The target is a DUF6221 family protein from Streptomycetaceae.

Target sequence: MEDMLKFLTARIEEDRRHTIGVHDGSAVLDSHLRMLDAIERLAGDLRGPDPWDSLVHGLLHALRVLAQTYSVHPDYREEEWHP

Starting binder: SEEKKKKLEEEAKKEAKNMLKNLKKVIKEAKSEEDVKKVLEVAILFIKYLKLSGIIPEDEDLEKLKKLAEFLREKEEKGELSPEAAREFLKKID

A model of the two together, with the target as the first chain:
């Protein structure tokens, strides 16, 4: 899991630096850092009810879908990270 | 490929259903505005990342998630965000 998150952060930073996309690449990176922070906070809250764990699973699924868009990259791990 | 995209869309629909189910449960049990803020953040992030991936199928549950996020955001901006307001909204989308 953490390896996938590092992979995604690296890919998003590369896209930002190369000015890929029409919108602000800094906004995409900021949203990604917010996602990582949210997952971390929610995982810490898993001492509580099961719904929080299921919400983390849903966010991780969305991250796996995004990682699929970078699946041609040599560091992508299909068997571990496919949705 | 068209087949891969369709598979991702079907899985996204399943996760949207699960996400909505669990967000409703959190809202029903919410004790504070902070719990509802977490619901809003999760809904926004889920939708945003599917959009970034190009995977936004037409789906009833996904539309409900978008409406929930819009409603909660509007309430937060007005200083009216609360578990009670969120519960009232849930009755309307069921």
């Amino acid at each position: 899991m953490e390896d996938m998150l590092k992979f995604l952060t690296a890919r998003i930073e590369e896209d930002r630096r190369h000015t890929i996309g029409v919108h602000d690449g800094s906004a995409v990176l900021d949203s990604h850092l917010r996602m990582l922070d949210a997952i971390e906070r929610l995982a810490g809250d898993l001492r509580g009810p099961d719904p929080w764990d299921s919400l983390v699973h849903g966010l991780l699924h969305a991250l796996r879908v995004l990682a699929q868009t970078y699946s041609v990259h040599p560091d992508y791990r299909e068997e571990e990270w496919h949705p | 490929s068209e087949e891969k995209k369709k598979k991702l869309e079907e899985e996204a629909k399943k996760e949207a259903k699960n996400m909505l189910k669990n967000l409703k449960k959190v809202i029903k049990e919410a004790k504070s505005e902070e719990d509802v803020k977490k619901v809003l953040e999760v809904a926004i992030l889920f939708i945003k990342y599917l959009k970034l991936s190009g995977i936004i199928p037409e789906d009833e549950d996904l539309e409900k998630l978008k409406k929930l996020a819009e409603f909660l955001r509007e309430k937060e901006e007005k200083g009216e965000l609360s578990p009670e307001a969120a519960r009232e909204f849930l009755k309307k989308i069921d």

However plausible they seem, all the structures and binding effects here are computed, not measured.

## Mutant 1: V42A

We begin in the binder's second helix, where V42 rests against the target's L55 and L59. With alanine there, the design is predicted to bind far worse, and no reliable complex emerges. Valine's branched side chain probably fills space beside the leucines that a methyl group cannot. We keep the starting design as the parent.

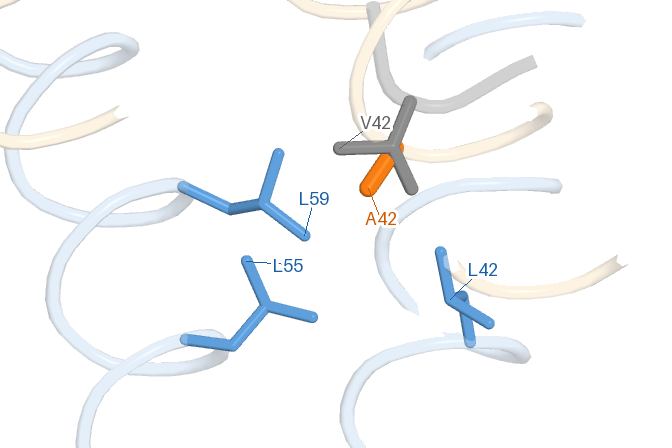
V42A near target L42, L55 and L59, with the old side chain gray, the new one orange and target residues blue. Here and below, any dashes link polar atoms that lie close in one sampled model; only those that persist from model to model count as bonds in the text.

## Mutant 2: L52A

Farther along that helix, binder L52 touches target V28. Trimming it to alanine is computed to be highly unfavorable, and the binder's placement becomes uncertain. This parent may depend on that hydrophobic contact, though the cause is unclear.

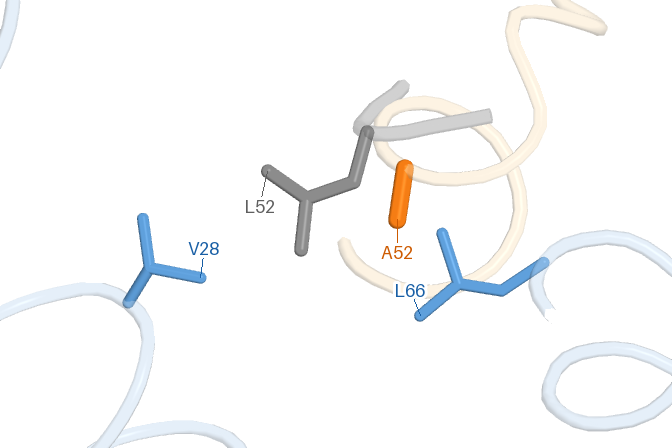
L52A laid onto the parent's pose, with target V28 and L66.

## Mutant 3: K25Y, K38R, E41R

Binder K25, in the first helix, lies against target P51. K38 touches the target's L42 and W52 and forms a salt bridge with D45, while binder E41 touches target A38 and pairs with target R41.

The combination is predicted to be severely damaging. The tyrosine still meets P51, and the arginines at 38 and 41 meet W52 and L42 respectively, but both salt bridges disappear. Placing a positive charge near the target's own arginine is one plausible cause.

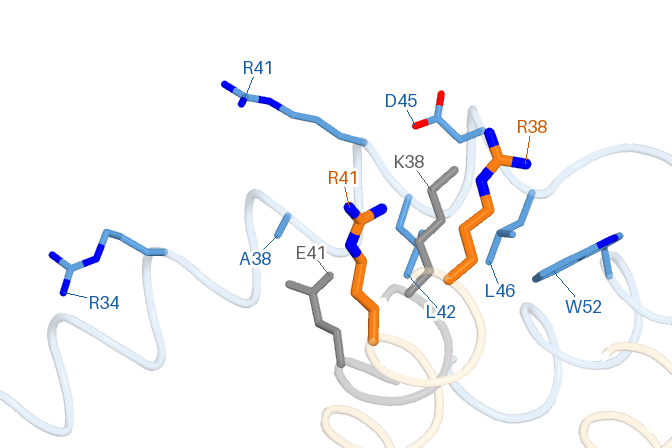
K38R and E41R with target R41, L42, D45 and W52.

## Mutant 4: Y49L

Binder Y49 spreads across the target's S31, H32, M35, A62, L63 and L66, and hydrogen-bonds to H32. Replacing it with leucine is predicted to be advantageous, giving us a new parent.

The leucine sits among target M35, I39, A62 and L63. Binder V42 now reaches target L42, and binder L45 shifts from M35 to I39. The hydrogen bonds to H32 and the salt bridge to D45 are lost, so a closer hydrophobic fit seems to outweigh them.

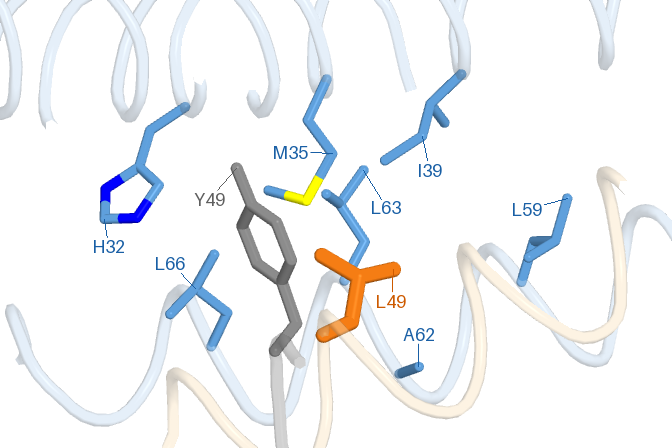
Y49L among target H32, M35, I39, A62 and L63.

## Mutant 5: K25R

Next, the binder lysine beside target P51 becomes arginine. The change is predicted to be tolerated, with no clear gain, so the parent stands. Arginine preserves the proline contact, presumably because it too is long, flexible and positive.

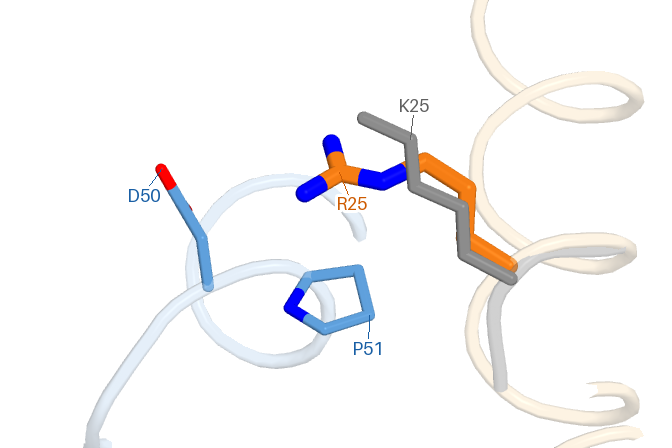
K25R beside target D50 and P51.

## Mutant 6: I44R

Binder I44, in the second helix, has no lasting contact with the target. An arginine here is computed to be neutral and is not retained. It finds no steady partner either, which probably explains why such different chemistry matters so little.

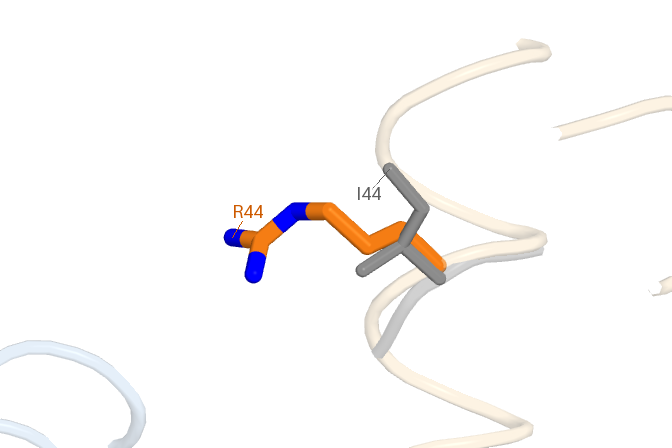
I44R, with no target residue near enough to draw.

## Mutant 7: K7R, E11I, K48Q

In the binder's first helix, K7 makes no consistent contact and E11 only grazes target H61 and P83. In the second, K48 leans on target M35.

This mutant is superior by the score, and all three substitutions carry forward. Binder I11 settles against P83, Q48 keeps M35, and R7 remains unengaged. Binder L8, E29 and L45 also pick up target Q68, P51 and M35, respectively. Isoleucine may suit the nonpolar proline ring better than glutamate does, but we cannot separate the contributions.

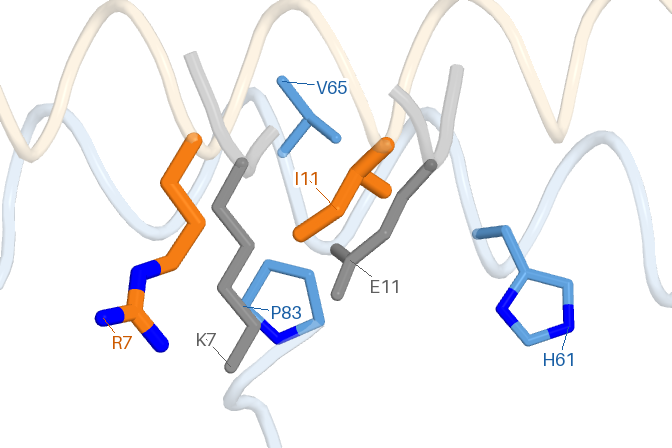
E11I and K7R with target H61, V65 and P83.

## Mutant 8: K4R, I44R, L52A

Binder K4 hydrogen-bonds to target Q68 and S71, I44 has no steady partner, and L52 now touches target H32 and L66. The mutant is predicted to bind better and becomes the parent.

R4 keeps the hydrogen bonds, R44 stays clear, and A52 touches only H32. The contacts do not explain the gain. Notice that L52A alone was computed to be very costly in the starting design. The intervening Y49L or the accompanying substitutions may have changed what this position needs.

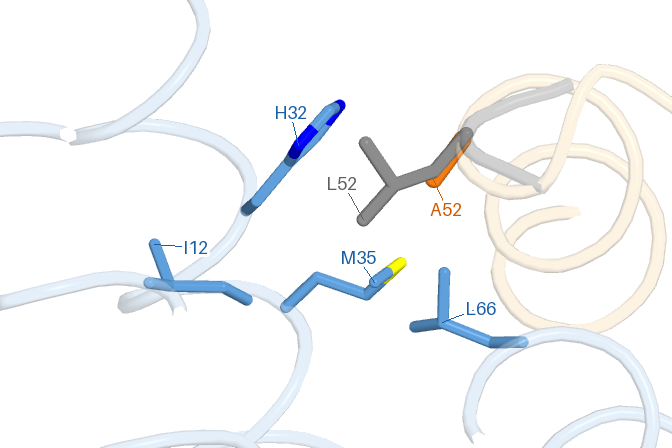
L52A near target I12, H32, M35 and L66.

## Mutant 9: I11V

Binder I11, resting on target P83, is shortened to valine. The result is about level by the score, and we keep isoleucine. Valine still reaches the proline, suggesting that either branched hydrophobic residue is enough.

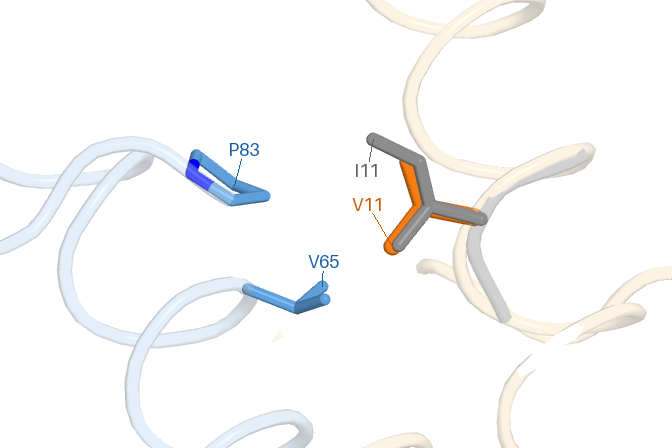
I11V beside target V65 and P83.

## Mutant 10: N22V, K25L, L49I

Binder N22 touches target S54, K25 touches P51, and L49 nestles among M35, I39, A62, L63 and L66. Together these substitutions are computed to be strongly unfavorable, leaving no trustworthy pose.

Isoleucine branches closer to the backbone than leucine and may fit the pocket poorly. Losing the polar side chains at 22 and 25 could also be responsible.

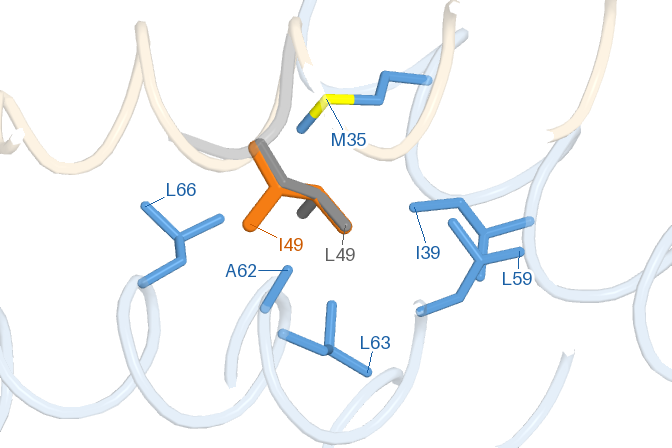
L49I laid onto the parent's pose, among target M35, I39, A62, L63 and L66.

## Mutant 11: R4E, V26E, S53R

Binder R4 bonds to target Q68 and S71, V26 covers P51, W52 and L55, and S53 lies against V65 and L66. The set is predicted to be damaging.

Binder R53 adds hydrogen bonds to target Q68 and T69, while E4 keeps Q68 but loses S71. E26 occupies the valine's place, putting a charge against a largely nonpolar patch. The cost of shedding water from that carboxylate may exceed what the new bonds return.

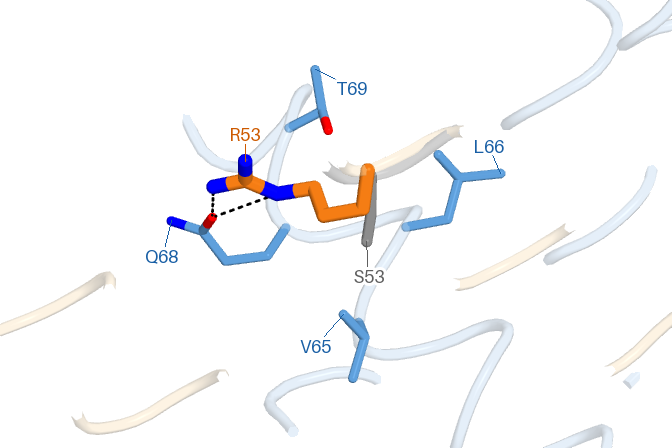
S53R with target V65, L66, Q68 and T69.

## Mutant 12: M19Y

Binder M19 lies over target G58, where the absence of a side chain lets helices approach closely. With tyrosine, the design is predicted to bind worse.

The new residue touches target L55, G58 and L59 and hydrogen-bonds to the L55 backbone. However, binder N22, V26 and E29 lose S54, L55 and P51, respectively. The rigid ring probably nudges this part of the first helix away.

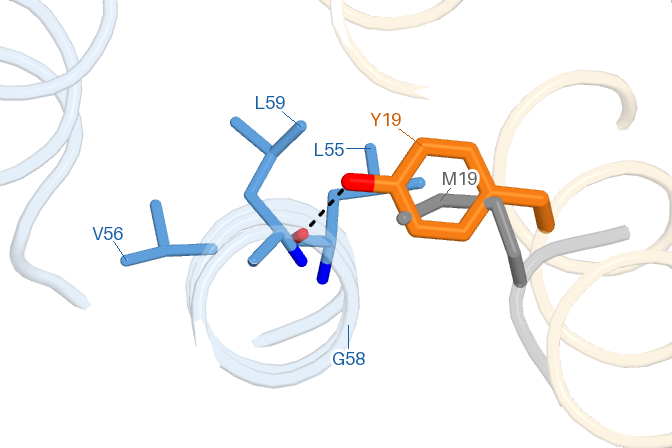
M19Y against target L55, G58 and L59.

## Mutant 13: K38E, Q48R, L49V

Binder K38 rests on target L46 and W52, Q48 on M35, and L49 in its hydrophobic pocket. This mutant is inferior by the score.

E38 keeps its neighbors and R48 gains hydrogen bonds to target S31, but V49 falls short of I39. An underfilled pocket is a reasonable suspect, as is a negative charge at 38 near target D45.

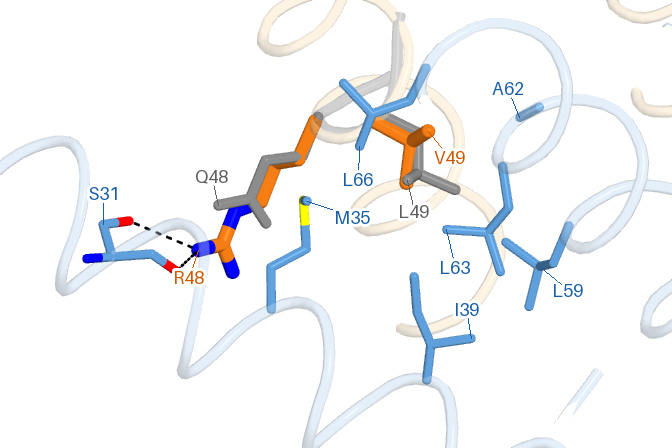
L49V and Q48R with target S31, M35, I39, A62 and L63.

## Mutant 14: L8D, V26L, Q48E

Binder L8 touches target Q68 and P83, V26 spans P51, W52 and L55, and Q48 meets M35. The three substitutions together are computed to be unfavorable.

Binder D8 trades its partners for target V65, L26 loses L55, and E48 adds a hydrogen bond to S31. Aspartate is a poor match for valine, and leucine may sit awkwardly at 26, so disturbed packing along the first helix could be the cause.

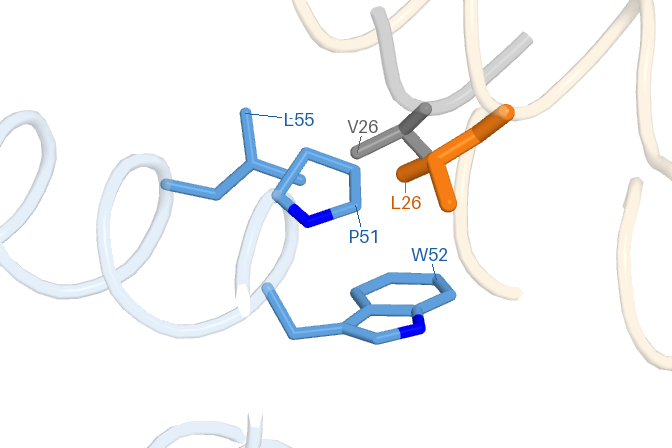
V26L beside target P51, W52 and L55.

## Mutant 15: D35V, Q48L, I55W

Binder D35 touches target W52, Q48 touches M35, and I55, in the loop after the second helix, touches V65. Predicted binding is worse for this mutant.

The new valine and leucine preserve their contacts, but the tryptophan finds no stable hold on the target. It may be too bulky to take isoleucine's place, though the other substitutions could share the cost.

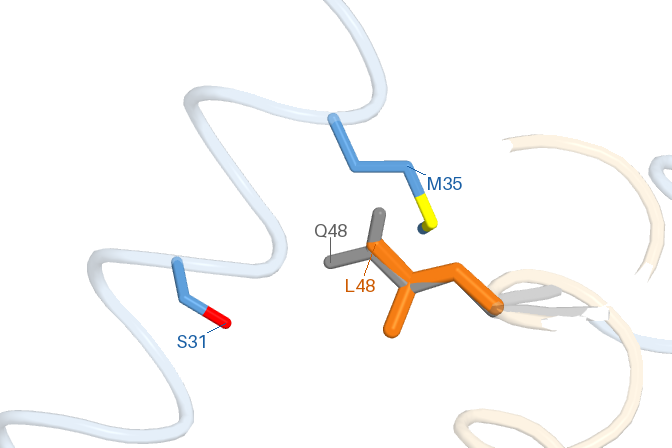
Q48L near target S31 and M35.

## Mutant 16: E15R, L45E, Q48M

Binder E15 lies against target H61, L45 covers M35, A38 and I39, and Q48 adjoins M35. These changes are predicted to be very damaging, and no dependable complex forms in the model. Glutamate at 45 is the likeliest culprit, since it would bury a charge against hydrophobic residues, but it is not tested alone.

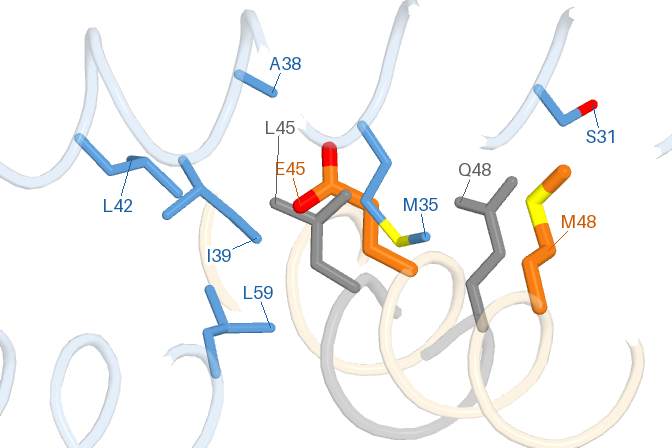
L45E and Q48M with target S31, M35, A38 and I39.

## Mutant 17: R4K, L49Y, A52L

Here three binder positions revert to their starting residues. In the parent, R4 bonds to target Q68 and S71, L49 fills the pocket beside I39, and A52 touches H32.

The mutant is markedly inferior by the score, and the binder shifts position. Y49 bonds to H32 again but misses I39, K4 loses its hold, and L52 only brushes L66. Binder V42 and L45 also lose target L42 and A38. The larger residues probably keep the second helix from seating as closely.

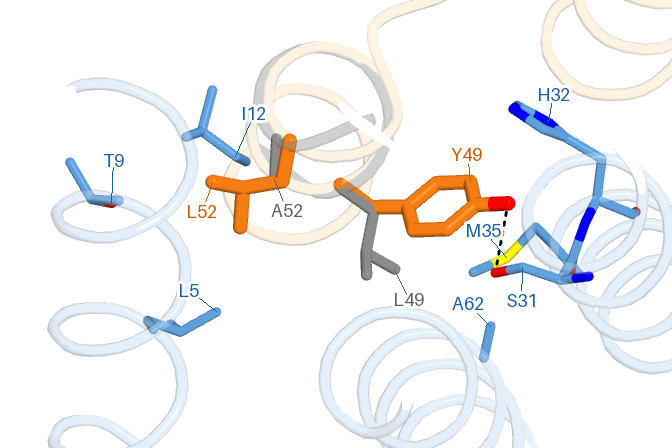
L49Y and A52L, with the old binder laid onto the new pose, near target S31, H32, M35 and A62.

## Mutant 18: E15N, L45A, F46L

Binder E15 touches target H61, L45 spans M35, A38 and I39, and F46 covers G58 and A62. This combination is computed to be unfavorable.

Binder N15 hydrogen-bonds to the target's G58 backbone, but A45 retains only I39, and the leucine at 46 scarcely reaches L59 and A62. Shrinking both central hydrophobic residues probably leaves gaps that the new bond cannot offset.

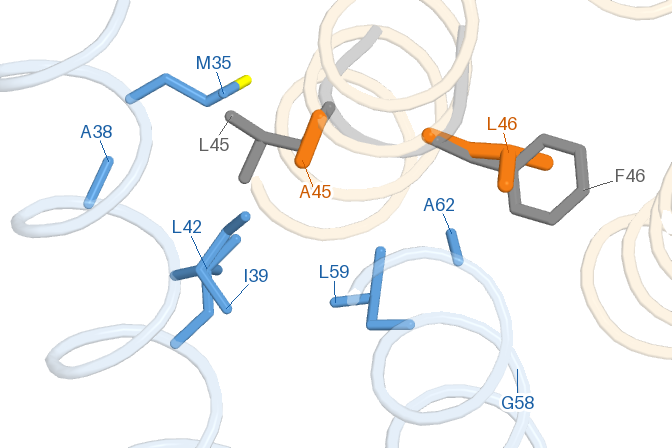
L45A and F46L with target M35, I39, G58, L59 and A62.

## Mutant 19: E15Q, L23D, L45M

Binder E15 meets target H61, L23 meets L55, and L45 rests on M35, A38 and I39. The mutant is predicted to bind much worse, with no convincing placement. Aspartate at 23 is the most drastic change and could disrupt both the L55 contact and the binder's own helix, although the milder substitutions may contribute.

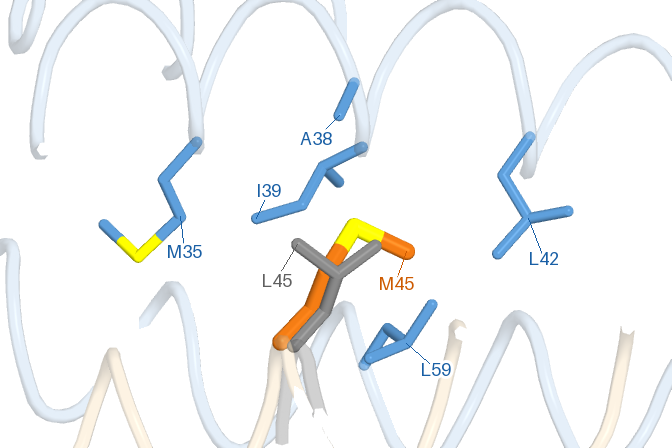
L45M laid onto the parent's pose, with target M35, A38, I39 and L42.

## What this target wants

The best design is mutant 8, which carries K4R, K7R, E11I, I44R, K48Q, Y49L and L52A. It is predicted to bind far better than the starting design, with a confidently modelled interface.

Final binder: SEERKKRLEEIAKKEAKNMLKNLKKVIKEAKSEEDVKKVLEVARLFIQLLKASGIIPEDEDLEKLKKLAEFLREKEEKGELSPEAAREFLKKID

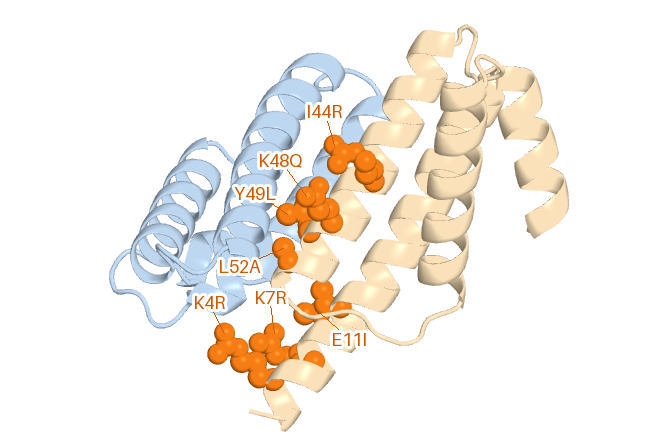
The final complex, with the target pale blue, the binder pale orange and side chains that differ from the start as orange spheres.

The predictions favor well-fitted hydrophobic residues on the binder's second helix: V42 against target L42, L55 and L59; L45 against M35, A38 and I39; F46 over G58 and A62; and L49 among M35, I39, A62, L63 and L66. Single substitutions support valine over alanine at 42 and leucine over tyrosine at 49. Alanine at 52 works only in the later background.

On the first helix, they favor methionine over tyrosine at 19, above target G58. With less certainty, they favor keeping binder L23 and V26 on the patch formed by target P51, W52 and L55, L8 and either isoleucine or valine at 11 near P83, and R4 bonding to Q68 and S71. Binder position 25 accepts lysine or arginine, and 44 tolerates isoleucine or arginine.

They argue against shrinking the central side chains, placing charges on nonpolar patches, or adding rings where space is tight. For this target, the predictions favor snug packing over extra hydrogen bonds.